# Shaping a nanobody against an OmpA-like domain

How does a binder cover a surface where greasy side chains lie beside charged groups and exposed backbone? Burying hydrocarbon is generally favorable, but a polar group that loses its water needs a new partner. This site on an OmpA-like domain-containing protein from Burkholderiales poses both problems at once.

The target sequence: MIEKLTPPPPPATRSLRNIAPKPVNVDLSINFDFDSARLQASSKPLLDNLAQAMNSERLSSLKFKVEGHTDAKGKPEYNQELSSRRAAAVQSYLTSQNVNADRLQSEGKGASDLLTPDKPLASENRRVRISLVP

The starting nanobody: QVQLVESGGGLVQAGGSLRLSCAASGRIPSNYAMAWFRRAPGKEREFVAAIEWSGGTTYYTDSVKGRFTISRDHAKNTVSLQMNSLRPEDTAVYYCAAIPILGLLLLLPDSWGQGTRVTVSA

This is the structural model for those sequences.
């Protein structure tokens, strides 16, 4: 069954009466060295599982966006650059774990889209967000 | 495959509260989330809330934000849903589900409980 509201159709592909809610973005805590885009070894098990899931039968035809996010501490331009490098590091790791590069794109968001806007310095804002690319 | 058993459903007046619990038999993998879905009479099953088993990040459908709280207890191997300020529209069978973390993008659980009924009277 397929929806046609926004984005596109079918059957892929459903009636308007049965429109599902928008997909949930997934927010992951990925550990990097301080002030760095270098992944800590502690994050490798999560990223290995992520790559395996992306290659699973259920998800193997999908494309993903990897977004880097920071908390609001520091300058916006620096946070933008750091988050971009961190997103790219995650993308590179997933590619090294056999996720096809044409299925991945990366973007840094700095602190422009906080998970907790009422707590802008909270550690929850330092995350990697995974979403589907149409 | 993890077996899931829900409890805590019942009849409650609008404005009231209920706490649902879901016990899992077996290890929940670290790359999983535990979730609650619900099915109102005559409607399709819909997502309510999820919590990452390892990382603890929570997700809520808009209609329950601020009223429902999902939590997990690793020691008891359970996930719970605290439902406050209940409305007649919350009347449904509530299902516990186990879902690989990326499965949240498609709302595709691996495992379902049998459900627990919640009825909210006006």
């Amino acid at each position: 069954m397929i929806e046609k509201l926004t984005p596109p159709p079918p059957p892929a592909t459903r009636s308007l009466r049965n429109i599902a809610p928008k997909p949930v973005n997934v927010d992951l805590s990925i550990n990097f060295d301080f002030d760095s885009a270098r992944l800590q070894a502690s994050s490798k098990p999560l990223l290995d599982n992520l790559a395996q899931a992306m290659n699973s039968e259920r998800l193997s035809s999908l494309k993903f966006k990897v977004e880097g996010h920071t908390d609001a501490k520091g300058k916006p331009e620096y946070n933008q650059e750091l988050s971009s490098r961190r997103a790219a590091a995650v993308q590179s790791y997933l590619t090294s774990q056999n996720v096809n590069a044409d299925r991945l794109q990366s973007e840094g968001k700095g602190a422009s889209d906080l998970l907790t806007p009422d707590k802008p310095l909270a550690s929850e804002n330092r995350r990697v967000r995974i979403s589907l690319v149409p | 495959q993890v077996q899931l058993v829900e409890s805590g459903g019942g009849l409650v007046q609008a404005g009231g509260s209920l706490r649902l619990s879901c016990a899992a038999s077996g290890r929940i993998p670290s790359n999983y989330a535990m979730a609650w879905f619900r099915r109102a009479p005559g409607k399709e099953r819909e997502f309510v809330a999820a919590i990452e088993w390892s990382g603890g990040t929570t997700y809520y459908t808009d209609s329950v934000k601020g009223r429902f709280t999902i939590s997990r207890d690793h020691a008891k191997n359970t996930v719970s849903l605290q439902m406050n300020s209940l409305r007649p529209e919350d009347t449904a069978v509530y299902y516990c589900a186990a879902i690989p973390i990326l499965g949240l993008l498609l709302l595709l659980p691996d495992s379902w409980g049998q459900g627990t009924r919640v009825t909210v009277s006006a």

Residues are numbered sequentially along each chain, without an antibody numbering scheme. Every structure and binding outcome here is predicted rather than measured.

The nanobody's leucine-rich CDR3 loop starts out lying across the target's helical residues L50, M54, R58 and L59 and its strand residues V26, F64, I130 and L132. CDR1 reaches target N49, and CDR2 meets the backbone of target D27. Each trial makes several substitutions in the baseline, the best nanobody so far.

Trial 1. Here Y59N, L106D and L108E sharply lower predicted binding. In the baseline, Y59 of CDR2 rests on target V26 and hydrogen-bonds to the D27 backbone. In CDR3, L106 lies against target L62 and L132, and L108 against target R58. The variant has no reliably modelled pose, so its contacts are unknown. Shrinking the tyrosine and putting a carboxylate beside two leucines are both plausible costs, and any attraction between E108 and target R58 seems unable to rescue the set.

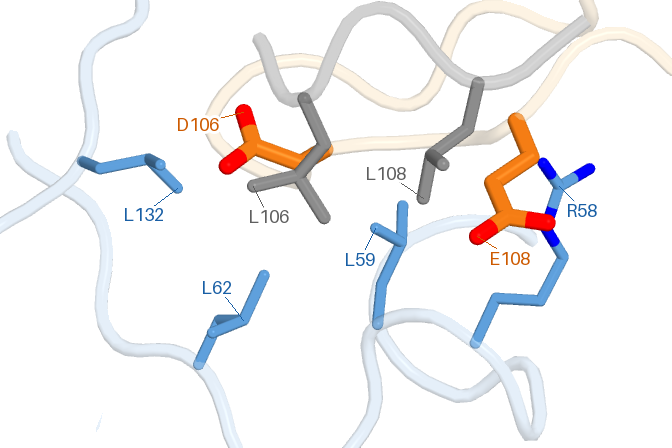
L106D and L108E overlaid on the baseline pose near target R58, L59, L62 and L132, with old side chains gray, new ones orange and target residues blue. In every panel, a dashed line is a polar contact in that particular model; the discussion ignores those that don't recur across predictions.

Trial 2. Under T57S and G103F, the modelled affinity moves far downward. T57 in CDR2 only grazes target D27, and G103 in CDR3 has no consistent partner. The variant cannot be placed with confidence, and the old contacts do not explain why. Either substitution might alter the shape of its loop in this sequence, but their effects cannot be separated.

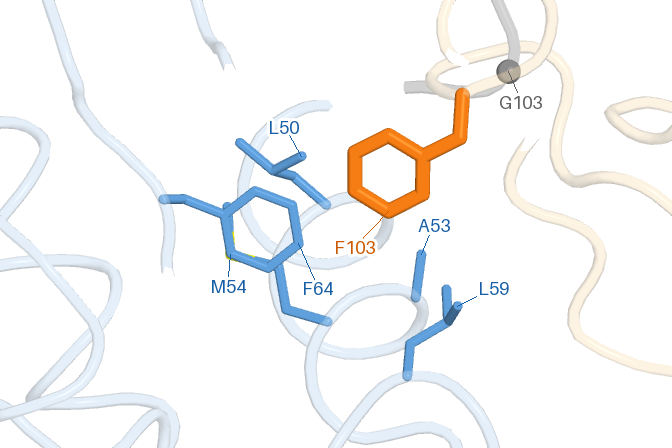
G103F with target L50, A53, M54, L59 and F64.

Trial 3. Basically, L104V, L108E and P109H push predicted binding steeply downward. All three lie in CDR3, where L104 touches target V26, L108 leans on target R58 and hydrogen-bonds to it through its own backbone, and P109 skims the same arginine. No dependable pose emerges afterward. Valine may be too short to reach V26, glutamate offers the arginine's hydrocarbon stem less nonpolar surface, and losing proline may loosen the loop.

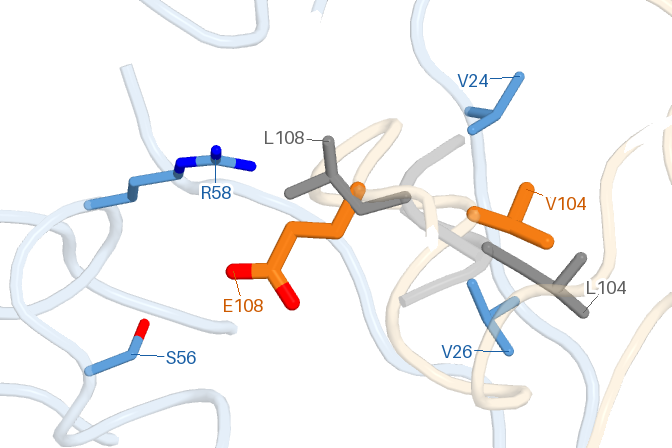
L104V and L108E with target V24, V26, S56 and R58.

Trial 4. The T57S, P100G and L107G variant is compared with the baseline, and its computed binding is judged far worse. Neither P100 nor L107 in CDR3 holds a steady contact, and T57 hardly reaches target D27, so lost contacts do not account for the result. The variant's placement is uncertain. One possibility is that the added glycines make CDR3 more flexible and therefore costlier to hold in a binding shape.

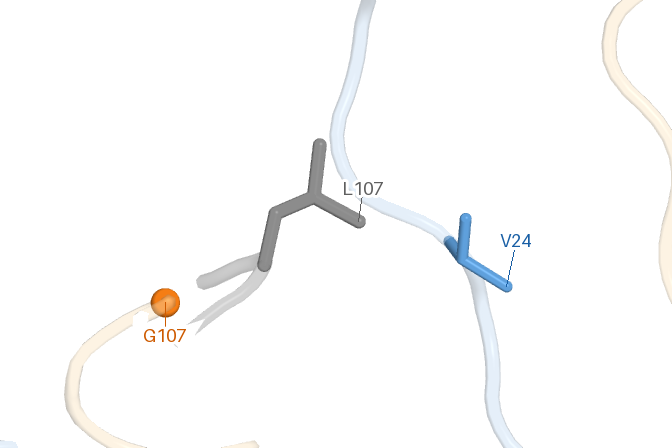
L107G overlaid on the baseline pose, with target V24.

Trial 5. Here N31V and T57N keep predicted binding about steady. In CDR1, valine sits against target N49 as the asparagine did. In CDR2, N57 turns a glancing contact into a hydrogen bond with the backbone of target D27, and the pose shifts. The new bond may do little more than repay the cost of taking an amide out of water, or the substitutions may offset each other. Neither is kept, and the starting nanobody remains the baseline.

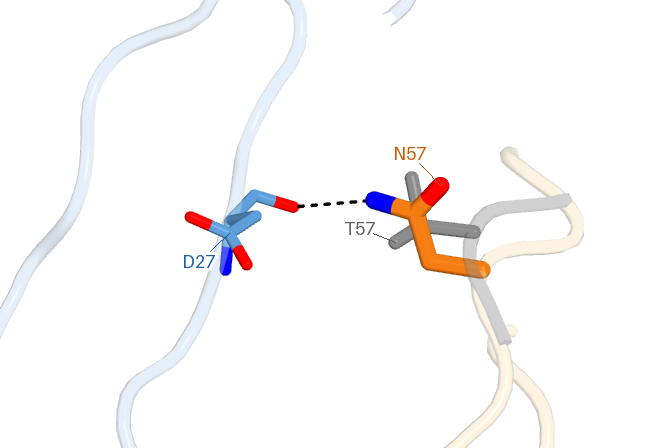
T57N with target D27.

Trial 6. Under N31Q, P100D and L105T, the expected affinity drops a long way. The baseline's L105 nestles among target N25, V26, F64, S131 and L132, while N31 meets target N49 and P100 has no regular partner. The variant finds no convincing pose. Threonine is shorter and more polar than leucine, so it probably suits that largely nonpolar patch poorly, though trading the rigid P100 for a charged residue could also disturb CDR3.

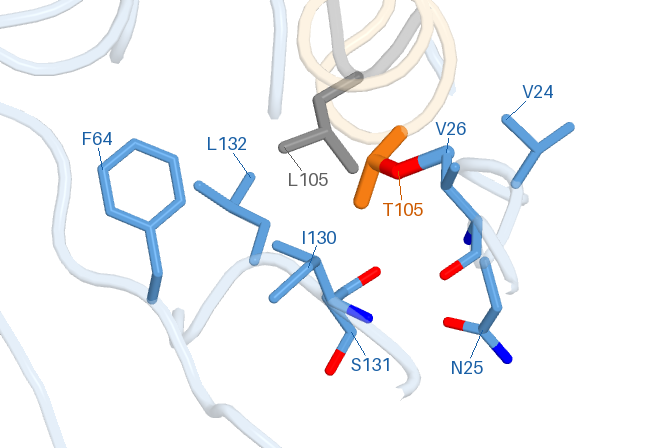
L105T with target V24, N25, V26, F64, I130, S131 and L132.

Trial 7. Basically, L102Y and L104I push modelled binding far downward. L102 occupies a hydrophobic pocket lined by target L50, M54, L59, F64 and I130, and L104 rests on target V26. With the substitutions, the docking becomes uncertain. Tyrosine brings a broad ring and a hydroxyl that the pocket may not accommodate. Isoleucine keeps leucine's size but branches closer to the backbone, which could also matter.

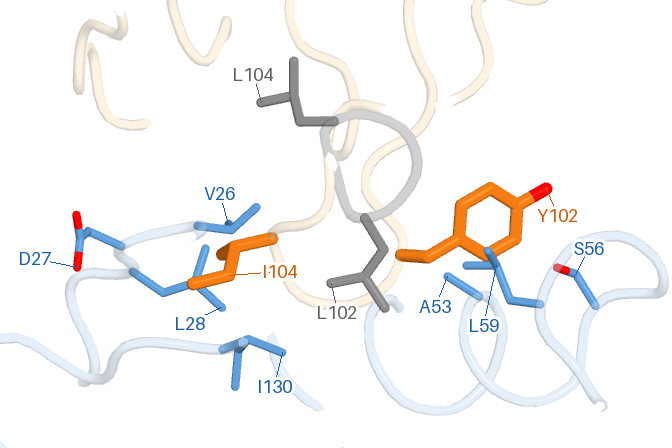
L102Y and L104I overlaid on the baseline pose, with target V26, D27, L28, A53, S56, L59 and I130.

Trial 8. Set against the baseline, the S30E, N31L and L104V variant is predicted to bind much more weakly. Beforehand, S30 brushes target N49, N31 sits against it, and L104 covers target V26. There is no trustworthy pose to read afterward. L104V also appears in trial 3, which hints that leucine's reach or shape matters, but the new charge and hydrophobic side chain in CDR1 remain possible causes.

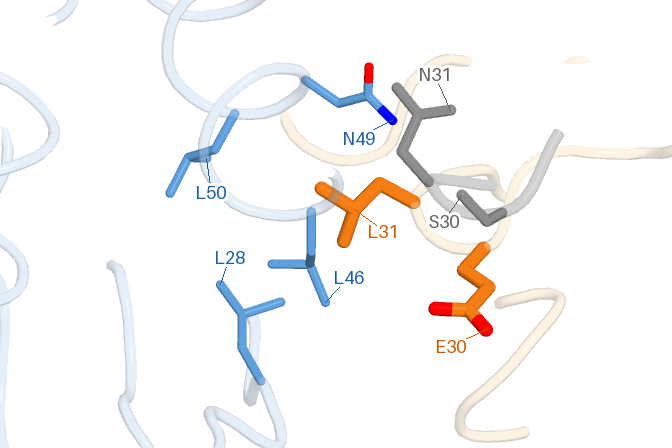
N31L and S30E with target L28, L46, N49 and L50.

Trial 9. Here E52I, Y59K and I101F greatly lower computed binding. All three positions face the same target strand: E52 lightly touches D27, Y59 bonds to the D27 backbone, and both Y59 and I101 lie against V26. The variant has no well-defined position on the target. Lysine probably cannot reproduce tyrosine's pairing of a flat ring with a hydrogen-bonding tip, and phenylalanine may crowd the strand.

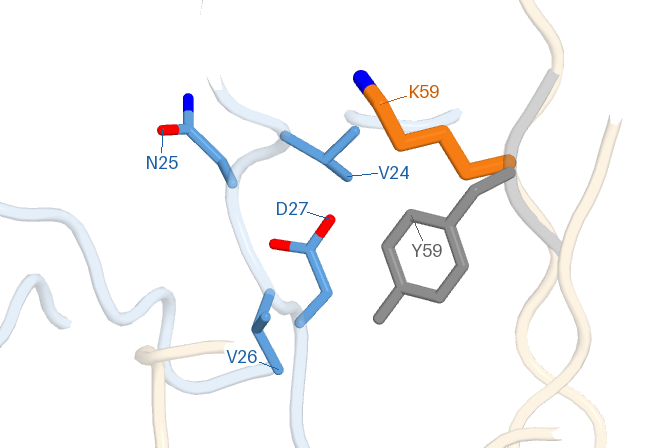
Y59K overlaid on the baseline pose, with target V24, N25, V26 and D27.

Trial 10. Under N31I and L108I, the predicted affinity moves strongly upward. I31 keeps the CDR1 contact with target N49. I108 still lies along target R58, although the backbone hydrogen bond made by L108 is gone. Since the partners stay the same, these contacts alone do not explain the gain. The pose shifts, so the isoleucines may help the whole interface settle more snugly, but neither can take sole credit. Both are carried into the new baseline.

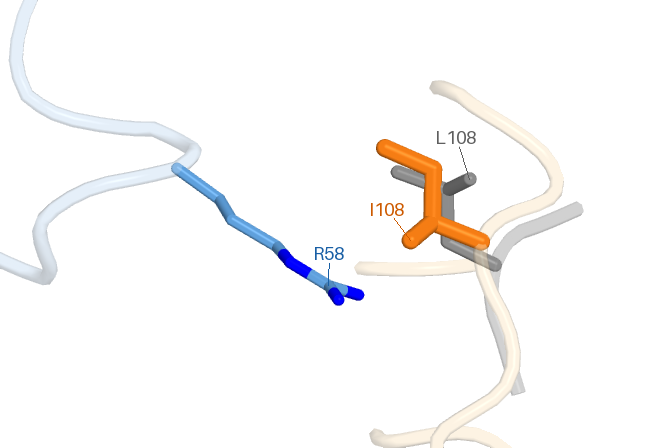
L108I with target R58.

Trial 11. Basically, L105F and I108Q push expected binding sharply downward. F105 retains the leucine's contacts with target V26, F64, I130, S131 and L132, adds V24, and bonds through its backbone to target K22. Q108 gives up packing against target R58 for a backbone hydrogen bond to it. As the pose moves, L107 reaches target K22, but framework residue F47 and CDR2's Y59 leave target V24, and L104 leaves target V26. The larger ring may win local contacts at its neighbors' expense, and glutamine may cover the arginine's stem less well.

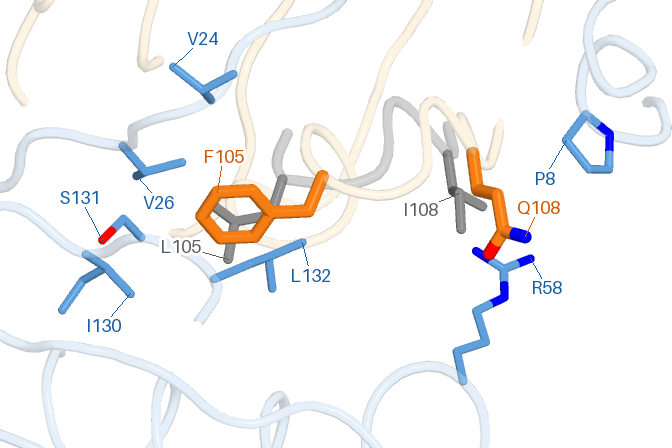
L105F and I108Q with target P8, V24, V26, R58, I130, S131 and L132.

Trial 12. The I31N, E52N and G103F variant is weighed against the baseline, and its predicted binding is judged better. Where E52 only skirted target V26, D27 and L28, N52 hydrogen-bonds to the D27 backbone, and a negative charge near that aspartate is removed. F103 lays a ring on target R58 and L59, where glycine had no lasting contact. The restored N31 makes only faint contact with target L46 and N49. In the adjusted pose, F47 and Y59 move from target V24 to P23, while L105 loses target F64 and gains a backbone bond to K22. Both N52 and F103 plausibly help. G103F was also part of the large loss in trial 2, so its value may depend on the surrounding sequence. This variant becomes the baseline.

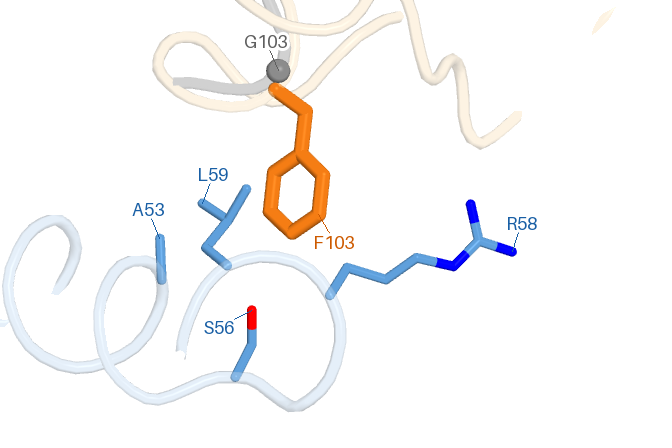
G103F with target A53, S56, R58 and L59.

Trial 13. Here N31M, L106F and I108Y lower modelled binding. M31 goes beyond asparagine's light touch to lie against target L46, N49 and L50. F106 keeps target L62 and exchanges L59 for L16, I19 and L132. Y108 leaves target R58 for P8, P9 and P10, bonding to the backbone of P8 and P9. The nanobody repositions, with its R39 forming a salt bridge to target E3 and its F47 and Y59 regaining target V24. However, I101 loses target V26 and L28, and L105 loses V24. Contacts with the probably flexible N-terminal stretch may be poor compensation for packing lost at the center of the site.

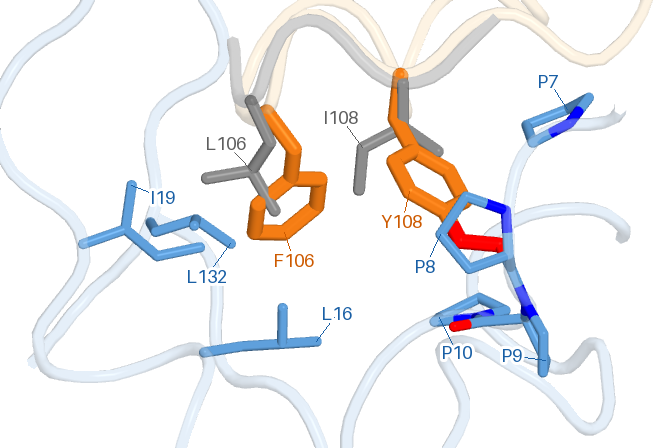
L106F and I108Y with the baseline overlaid on the variant's pose, showing target P7, P8, P9, P10, L16, I19 and L132.

Trial 14. Under N52I, T57I and F103L, the computed affinity moves downward. I52 cannot make asparagine's side-chain hydrogen bond and only grazes target V26 and D27. I57 presses against target D27 and L115, which threonine scarcely reached, and L103 keeps the ring's partners, target R58 and L59. The pose changes, costing L105 its backbone bond to target K22 and L106 its contacts with target L59 and L62. Nonpolar packing near D27 seems not to make up for the missing hydrogen bonds and the looser fit of CDR3.

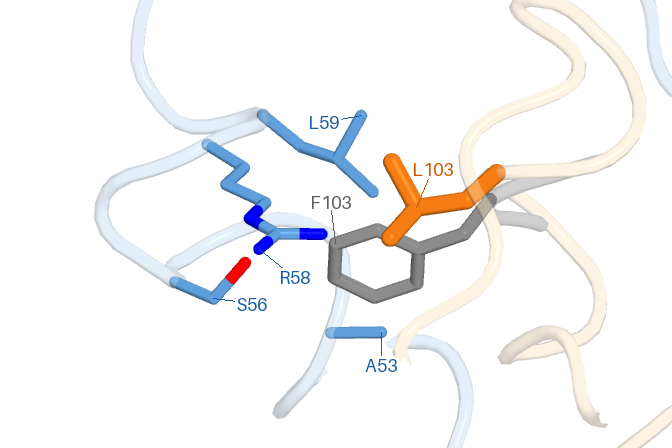
F103L with target A53, S56, R58 and L59.

Trial 15. Basically, L102G and L106I push predicted binding a long way down. In the baseline, L102 fills the space among target L50, A53, M54, L59 and I130, whereas glycine barely reaches N49, L50 and A53. I106 holds on to target L59 but loses L62. The nanobody resettles, bringing I101 onto target L46, F103 onto A53 and L105 onto F64. Meanwhile F47 and Y59 part from target P23, and the bond from L105 to target K22 disappears. Emptying the hydrophobic pocket is the likeliest cost, although L106I may contribute.

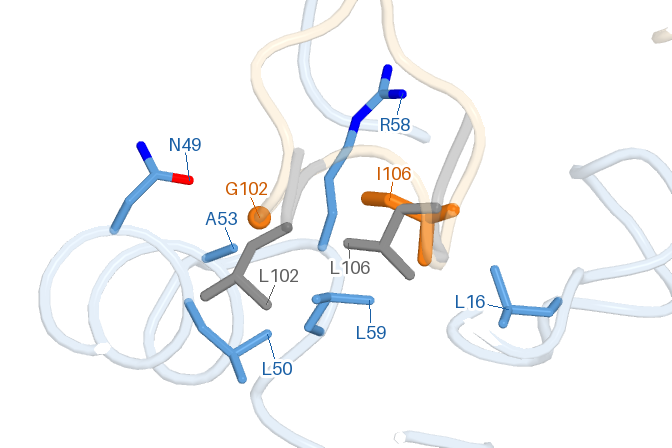
L106I and L102G with the baseline overlaid on the variant's pose, showing target L16, N49, L50, A53, R58 and L59.

Trial 16. Compared with the baseline, the Y59L and I101F variant is judged far worse in predicted binding. Y59 spans target P23 and V26 while bonding to the D27 backbone, and I101 fits against target V26 and L28. No reliable pose is found for the variant. Leucine has no hydroxyl to offer the strand, and phenylalanine may be too bulky for isoleucine's place. These positions also change together in trial 9, so their separate roles remain unresolved.

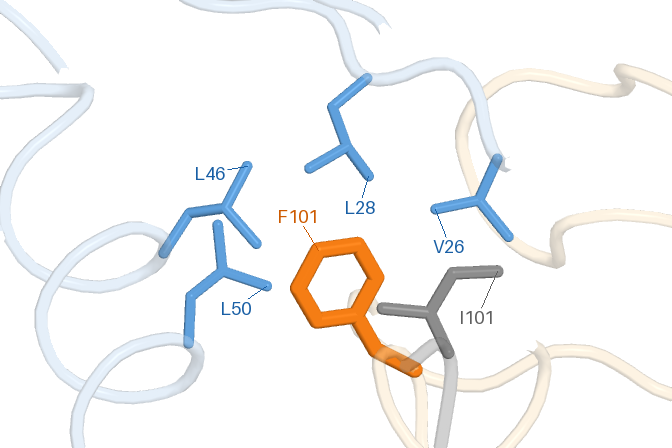
I101F overlaid on the baseline pose, with target V26, L28, L46 and L50.

The best design overall comes from trial 12. It differs from the start by E52N, G103F and L108I, with position 31 back at asparagine. Its interface is modelled with confidence, and it is predicted to bind far better than the starting nanobody.

The final sequence: QVQLVESGGGLVQAGGSLRLSCAASGRIPSNYAMAWFRRAPGKEREFVAAINWSGGTTYYTDSVKGRFTISRDHAKNTVSLQMNSLRPEDTAVYYCAAIPILFLLLLIPDSWGQGTRVTVSA

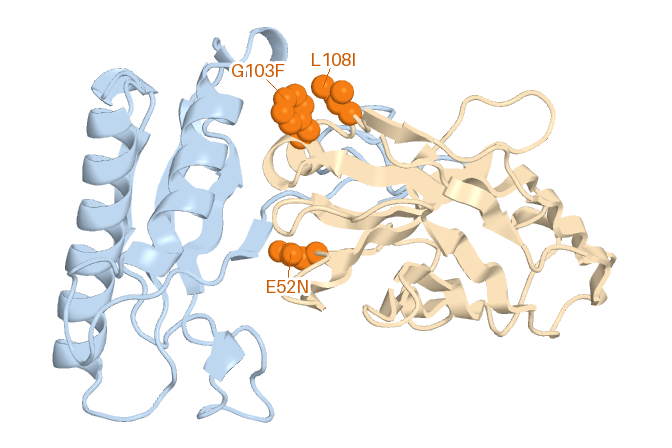
The whole final complex, with the target pale blue, the nanobody pale orange and the side chains of E52N, G103F and L108I as orange spheres.

So what does this target want from a binder? The predictions favor a closely fitted hydrophobic CDR3. Leucine at 102 fills the pocket around target L50, M54, L59 and I130, and leucine at 105 covers the strands near V26 and L132. I101 and L104 flank target V26, and L106 meets target L59 and L62. Even the charged target R58 is covered by nonpolar side chains, an aromatic ring at 103 and an isoleucine at 108.

Along the backbone of target D27, the predictions favor neutral hydrogen-bonding side chains from CDR2: asparagine at 52 and tyrosine at 59. That tyrosine also joins framework F47 against target P23.

Because the substitutions come in groups, the warnings are inferences. The predictions disfavor designs with acidic residues at 106 or 108, glycine or tyrosine at 102, replacements for Y59, L104 or L105, or glycines at 100 and 107. They also argue against larger rings at 101, 106 and 108, even where a ring picks up new contacts.